# Nanobody replacements against a Dialister NTF2 family protein

The target was a nuclear transport factor 2 family protein from Dialister, possibly a single domain of it. The site comprised several strands and a neighbouring helix, mixing aromatic, methionine and charged side chains.

Target sequence: MSLEMLEEKEAIRELMDRFSCLECDIEGQSRFFTEDCLIRIHAGGEVTMEMKGREEMVRKFSGFASSVKASHHMNGQQVIEIHGNTATDTHYCRTVLLISMNGKDYFYDHYLRYEDQLVKTGGLWKIAVRDQYFVMSERREKI

Starting nanobody: EVQLVESGGGVVQPGGSLRLSCVASRIDFPILMMAWYRQTPGNQRDWLATIFLSGGQFYADSVKGRFTVSRDNAKNTVYLQMNSLRPEDTALYYCRDAELFYWGQGTLVTVSS

Numbering is sequential along each chain, without an antibody scheme. All structures and effects came from computation, not experiment. Every replacement was in the binder, made on the best design so far, called the reference.

## The target's strands and helix

In F29M/T50P/F58Y, binder Phe29 had touched target Tyr106 and Arg139 to Glu141, Thr50 had hydrogen-bonded to target Thr48's backbone, and Phe58 had covered target Met49, Met51, Lys60 and Phe61. The predicted verdict was a greatly impaired binder. Pro50 lost that bond, Tyr58 left both methionines, and Met29 lost target Arg140 and Glu141. Any of these could have contributed.

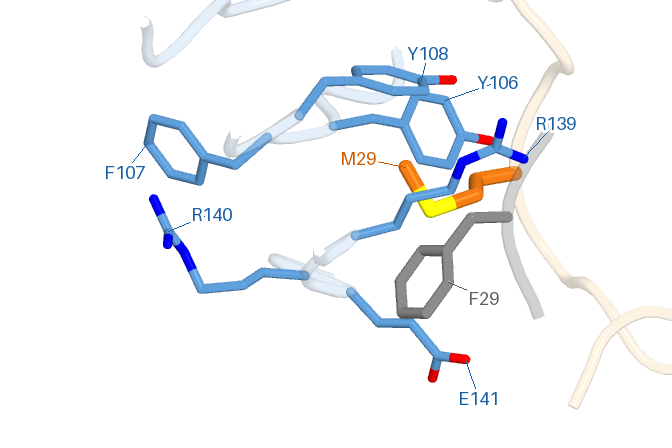
F29M near target Tyr106 and Arg139, with the old side chain gray, the new one orange and target residues blue. Dashes in these pictures mark polar contacts in a single prediction; the text follows the consensus of the predictions, so the two can differ.

F58M/R96K/A98L changed Phe58 again, along with Arg96, bonded to target Ala43's backbone, and Ala98, against target Thr48. The swap was expected to leave a much weaker binder. Met58 lost target Met51, Lys96 barely reached the target, and Leu98 found no new partner. Lysine probably could not reproduce arginine's reach.

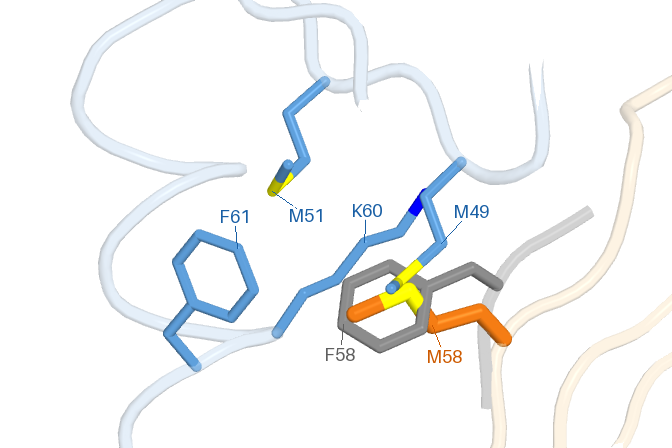
F58M beside target Met49, Met51, Lys60 and Phe61.

F29W/Q57W/E99T replaced Phe29, Gln57, which grazed target Lys60, and Glu99, which hydrogen-bonded to target His110 and paired with Arg139. This variant was modelled to bind far more weakly than the reference. Trp57 engaged Lys60, but Trp29 touched less than phenylalanine had, and Thr99 lost the salt bridge and the His110 bond, plausibly outweighing that gain.

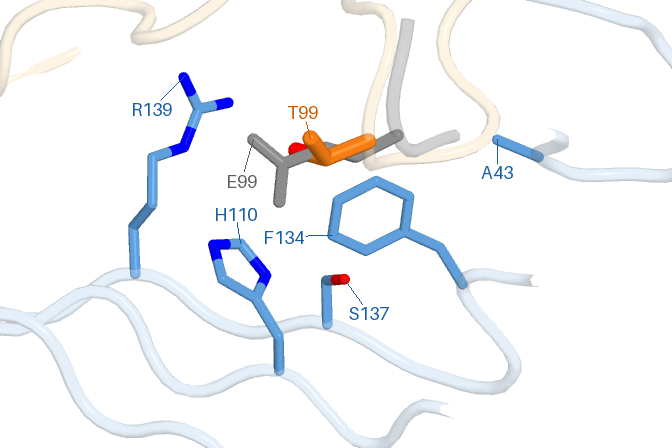
E99T near target His110, Phe134 and Arg139.

## The patch around target Phe64

L53I altered a CDR2 leucine resting on target Met101. The prediction was an improved binder, and it became the reference. Ile53 kept Met101 and added target Phe64, while binder Leu32 reached target Ile99. Branching nearer the backbone probably suited this hydrophobic patch.

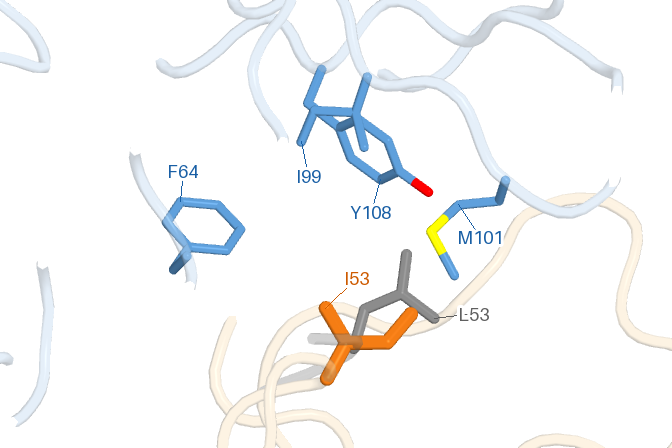
L53I among target Phe64, Ile99, Met101 and Tyr108.

L32R replaced the CDR1 leucine lying against target Phe64, Ile99 and Tyr108. Arginine was predicted to make binding much weaker. No reliable binding arrangement emerged, most likely because a charge fitted poorly among nonpolar neighbours.

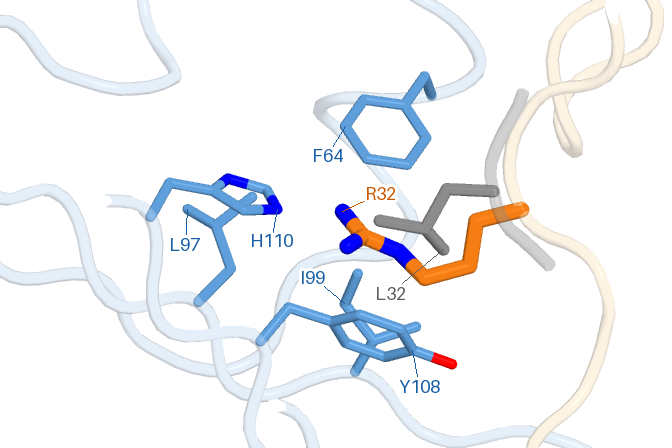
L32R laid onto the earlier pose, near target Phe64, Ile99 and Tyr108.

## CDR3, CDR1 and target Arg139

D97L/A98N changed Asp97, salt-bridged to target Arg139, and Ala98, next to target Thr48. Computed binding fell below the reference's. Asn98 hydrogen-bonded to Thr48, but Leu97 made no lasting contact, so the new bond apparently did not repay the lost charge pair.

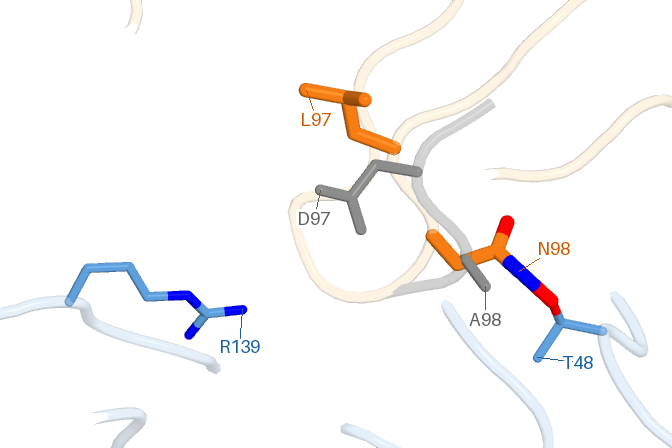
D97L/A98N with target Thr48 and Arg139.

E99Y changed only the glutamate touching target His110, Phe134 and Arg139. The model gave a severely impaired binder. Tyr99 kept the His110 bond and packed widely, but the salt bridge disappeared and binder Phe29 lost target Arg140 and Glu141. Bulk seemed a poor substitute for negative charge here.

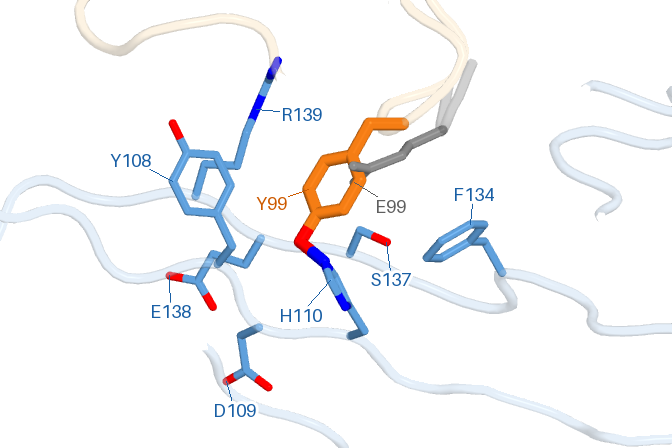
E99Y near target His110, Phe134, Ser137 and Arg139.

F29M/P30T/G56D replaced Phe29, Pro30, which packed on target Met101 and Tyr106, and Gly56, at the fringe of target Lys60. Together they were expected to weaken binding greatly. The complex could not be placed with confidence. Losing proline may have loosened CDR1, though that replacement was not isolated.

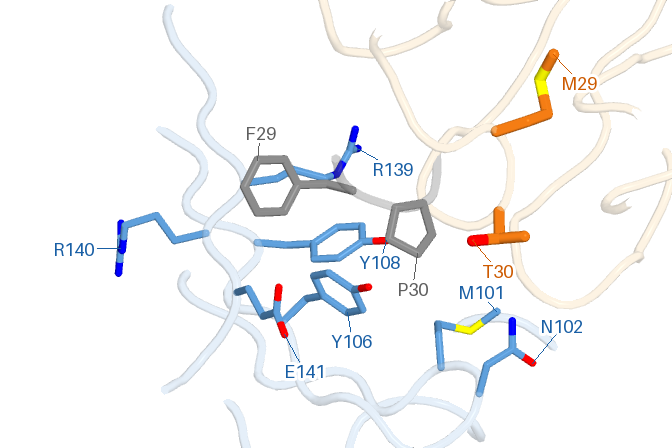
F29M/P30T near target Met101, Tyr106 and Arg139.

L32M/F58L/E99L altered Leu32 on target Phe64, Phe58 over the target methionines, and Glu99 beside target Arg139. Modelled affinity was far below the reference's. Met32 kept leucine's partners, whereas Leu58 lost target Phe61 and Leu99 retained only target Phe134, making those two the likelier causes.

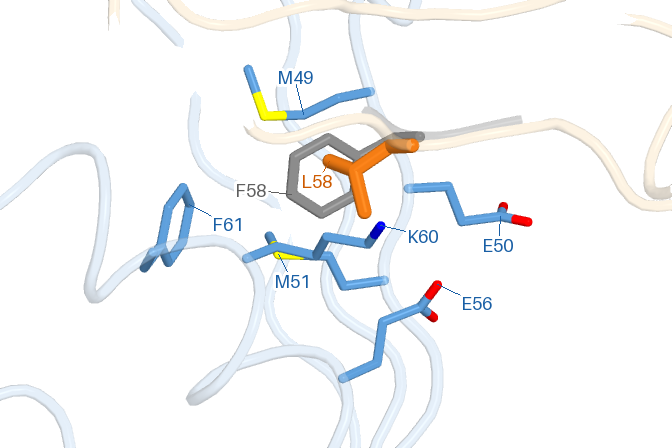
F58L near target Met49, Met51, Lys60 and Phe61.

L32K/D97M replaced Leu32 in the hydrophobic patch and Asp97, a partner of target Arg139. An impaired binder was predicted. The nanobody docked differently, with Lys32 paired to target Glu115 and Met97 lacking a steady partner. As with arginine, the patch appeared to reject a positive charge.

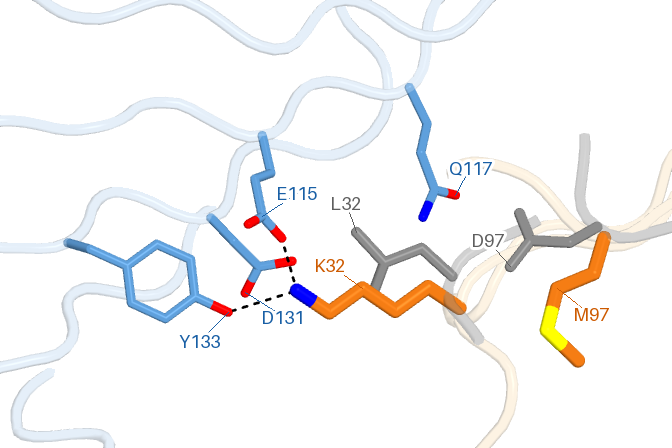
L32K/D97M near target Glu115, Gln117 and Tyr133, with the old binder laid onto the new pose.

F29V/E99D shortened Phe29, which lay between target Tyr106 and Arg139, and Glu99, which paired with that arginine. The swap gave a stronger predicted binder and was carried forward. Val29 added target Tyr108 and a backbone hydrogen bond to Arg139, Asp99 kept the salt bridge, and binder Ile31 and Leu100 also reached Arg139. The smaller residues may have let both loops settle closer, but their effects were not separated.

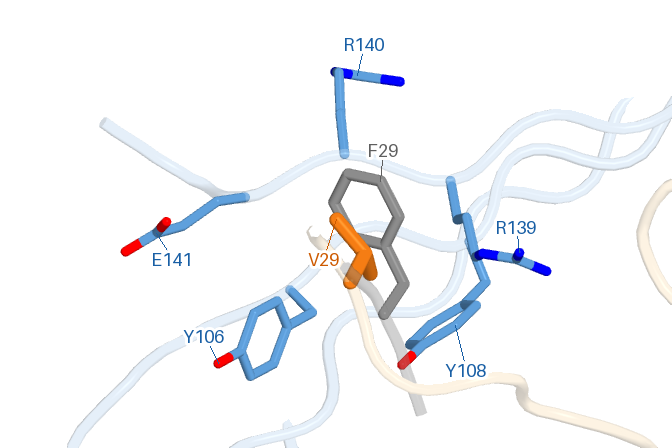
F29V near target Tyr106, Tyr108 and Arg139.

## The three loops across the site

S54N changed a CDR2 serine touching target Phe64. This variant was computed to bind about as strongly as the reference and was not kept. Asn54 touched the same residue, suggesting room for either small polar side chain.

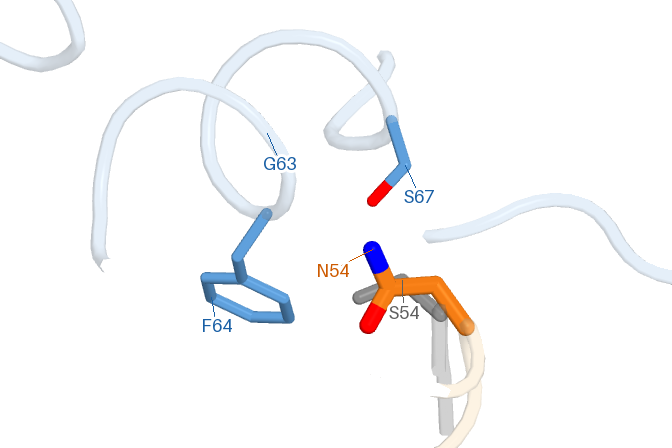
S54N beside target Gly63, Phe64 and Ser67.

V29Q/D99Y replaced Val29, against target Tyr106, Tyr108, Arg139 and Arg140, and Asp99, paired with Arg139. The predicted verdict was a much poorer binder. Gln29 bonded to target Phe107's backbone and Tyr99 made extensive contacts, yet Arg139 lost its salt bridges to both binder positions 97 and 99. Charge pairing again seemed to matter more than coverage.

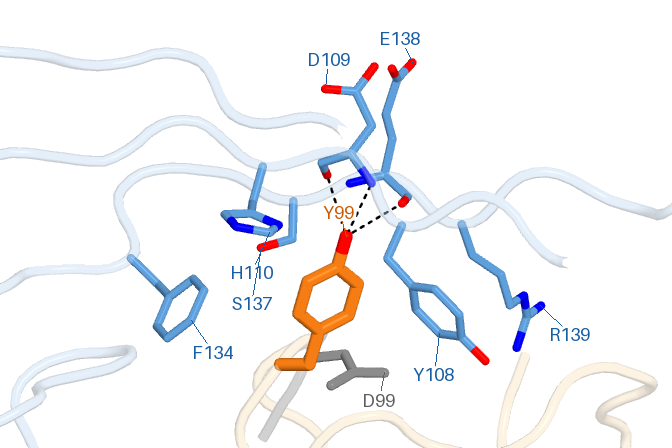
D99Y near target Tyr108, His110, Phe134 and Arg139.

I27Q/L32M/L100D changed Ile27, which brushed target Arg139, Leu32 on target Phe64 and Tyr108, and Leu100, packed against Arg139. These replacements were expected to leave a weaker binder. Gln27 hydrogen-bonded to Arg139 and Met32 added target His110, but Asp100 hardly touched the target and binder Asp99 lost its salt bridge. Adding another acid may have disturbed CDR3.

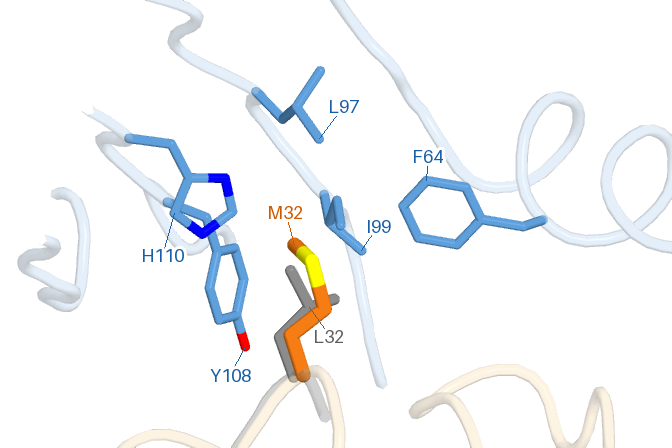
L32M near target Phe64, Tyr108 and His110.

P30M/F52Y/D99N replaced Pro30 on target Tyr106, Phe52 against target Met49, Phe61 and Phe64, and the salt-bridging Asp99. Predicted binding was far weaker than the reference's. Without a dependable pose, contacts could not explain why, although lost rigidity, a buried hydroxyl and lost charge were all plausible.

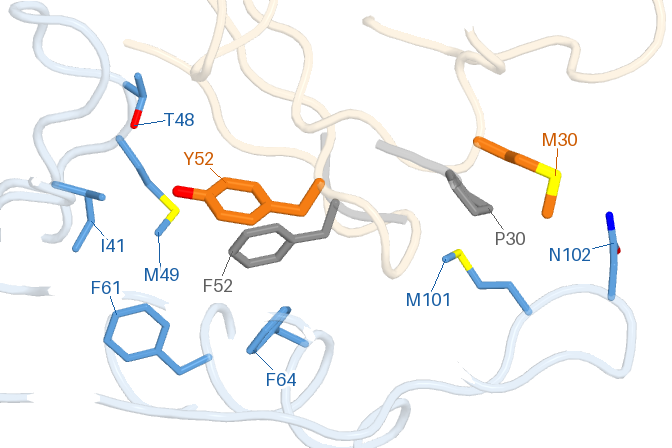
P30M/F52Y near target Met49, Phe61, Phe64 and Met101.

F52L/S54N/G56T altered Phe52 in that same pocket, Ser54 on target Phe64, and Gly56, which had no consistent partner. The computed verdict was an improved binder, which became the reference. Leu52 kept target Met49 and Phe64, Asn54 stayed on Phe64, and Thr56 reached target Lys60. Since S54N alone had been neutral, the gain probably involved one or both of the others.

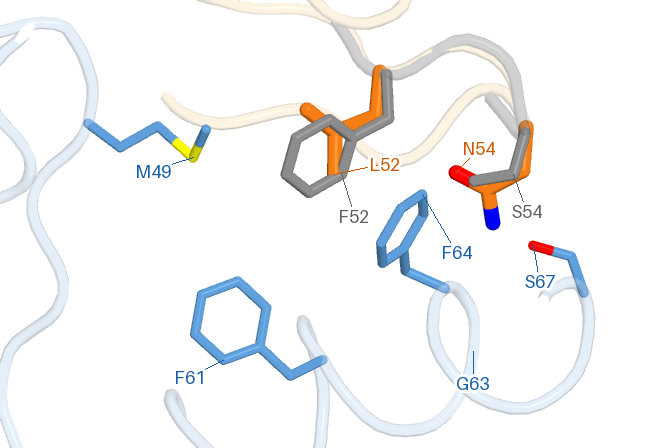
F52L/S54N near target Met49, Phe61, Phe64 and Ser67.

D28I replaced a CDR1 aspartate that only skimmed target Tyr106. The swap was predicted to leave an about equally good binder and was not adopted. Ile28 reached target Glu141, while binder Asp99 lost hydrogen bonds to target His110 and Ser137, so gains and losses may have cancelled.

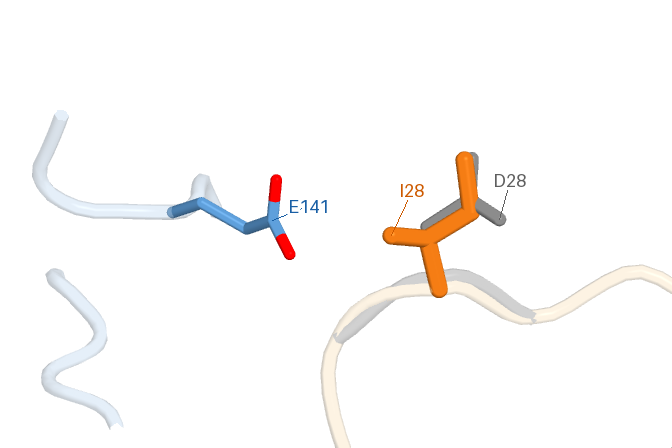
D28I beside target Glu141.

## The whole interface

The best design carried F29V/F52L/L53I/S54N/G56T/E99D. It had a confidently modelled interface and was predicted to bind far better than the starting nanobody.

Final sequence: EVQLVESGGGVVQPGGSLRLSCVASRIDVPILMMAWYRQTPGNQRDWLATILINGTQFYADSVKGRFTVSRDNAKNTVYLQMNSLRPEDTALYYCRDADLFYWGQGTLVTVSS

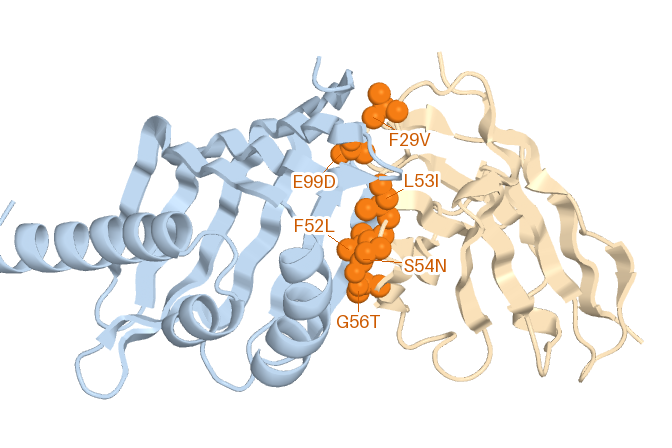
The final complex, with the target pale blue, the binder pale orange and side chains that differ from the start as orange spheres.

The predictions favored nonpolar binder residues over target Met49, Phe64, Met101 and Tyr108: leucine at 32 and 52, isoleucine at 53 and phenylalanine at 58. Binder Tyr37, Trp47 and Thr50 hydrogen-bonded to the strand at target Val47 and Thr48, and Arg96 to target Ala43. The best design also had compact Val29 and rigid Pro30 against target Tyr106, with Thr56 on target Lys60.

Near target Arg139 and His110, the predictions favored acids at binder positions 97 and 99. In the final model, Asp97 held the salt bridge and Asp99 bonded to His110. Positions 28 and 54 tolerated the replacements tried.

The clearest things to avoid were a positive charge at binder position 32 and trading the acid at 99 for aromatic bulk. Variants that replaced Pro30, Thr50, Phe58, Arg96, Asp97 or Leu100 also had weaker predicted binding, though always with other replacements present.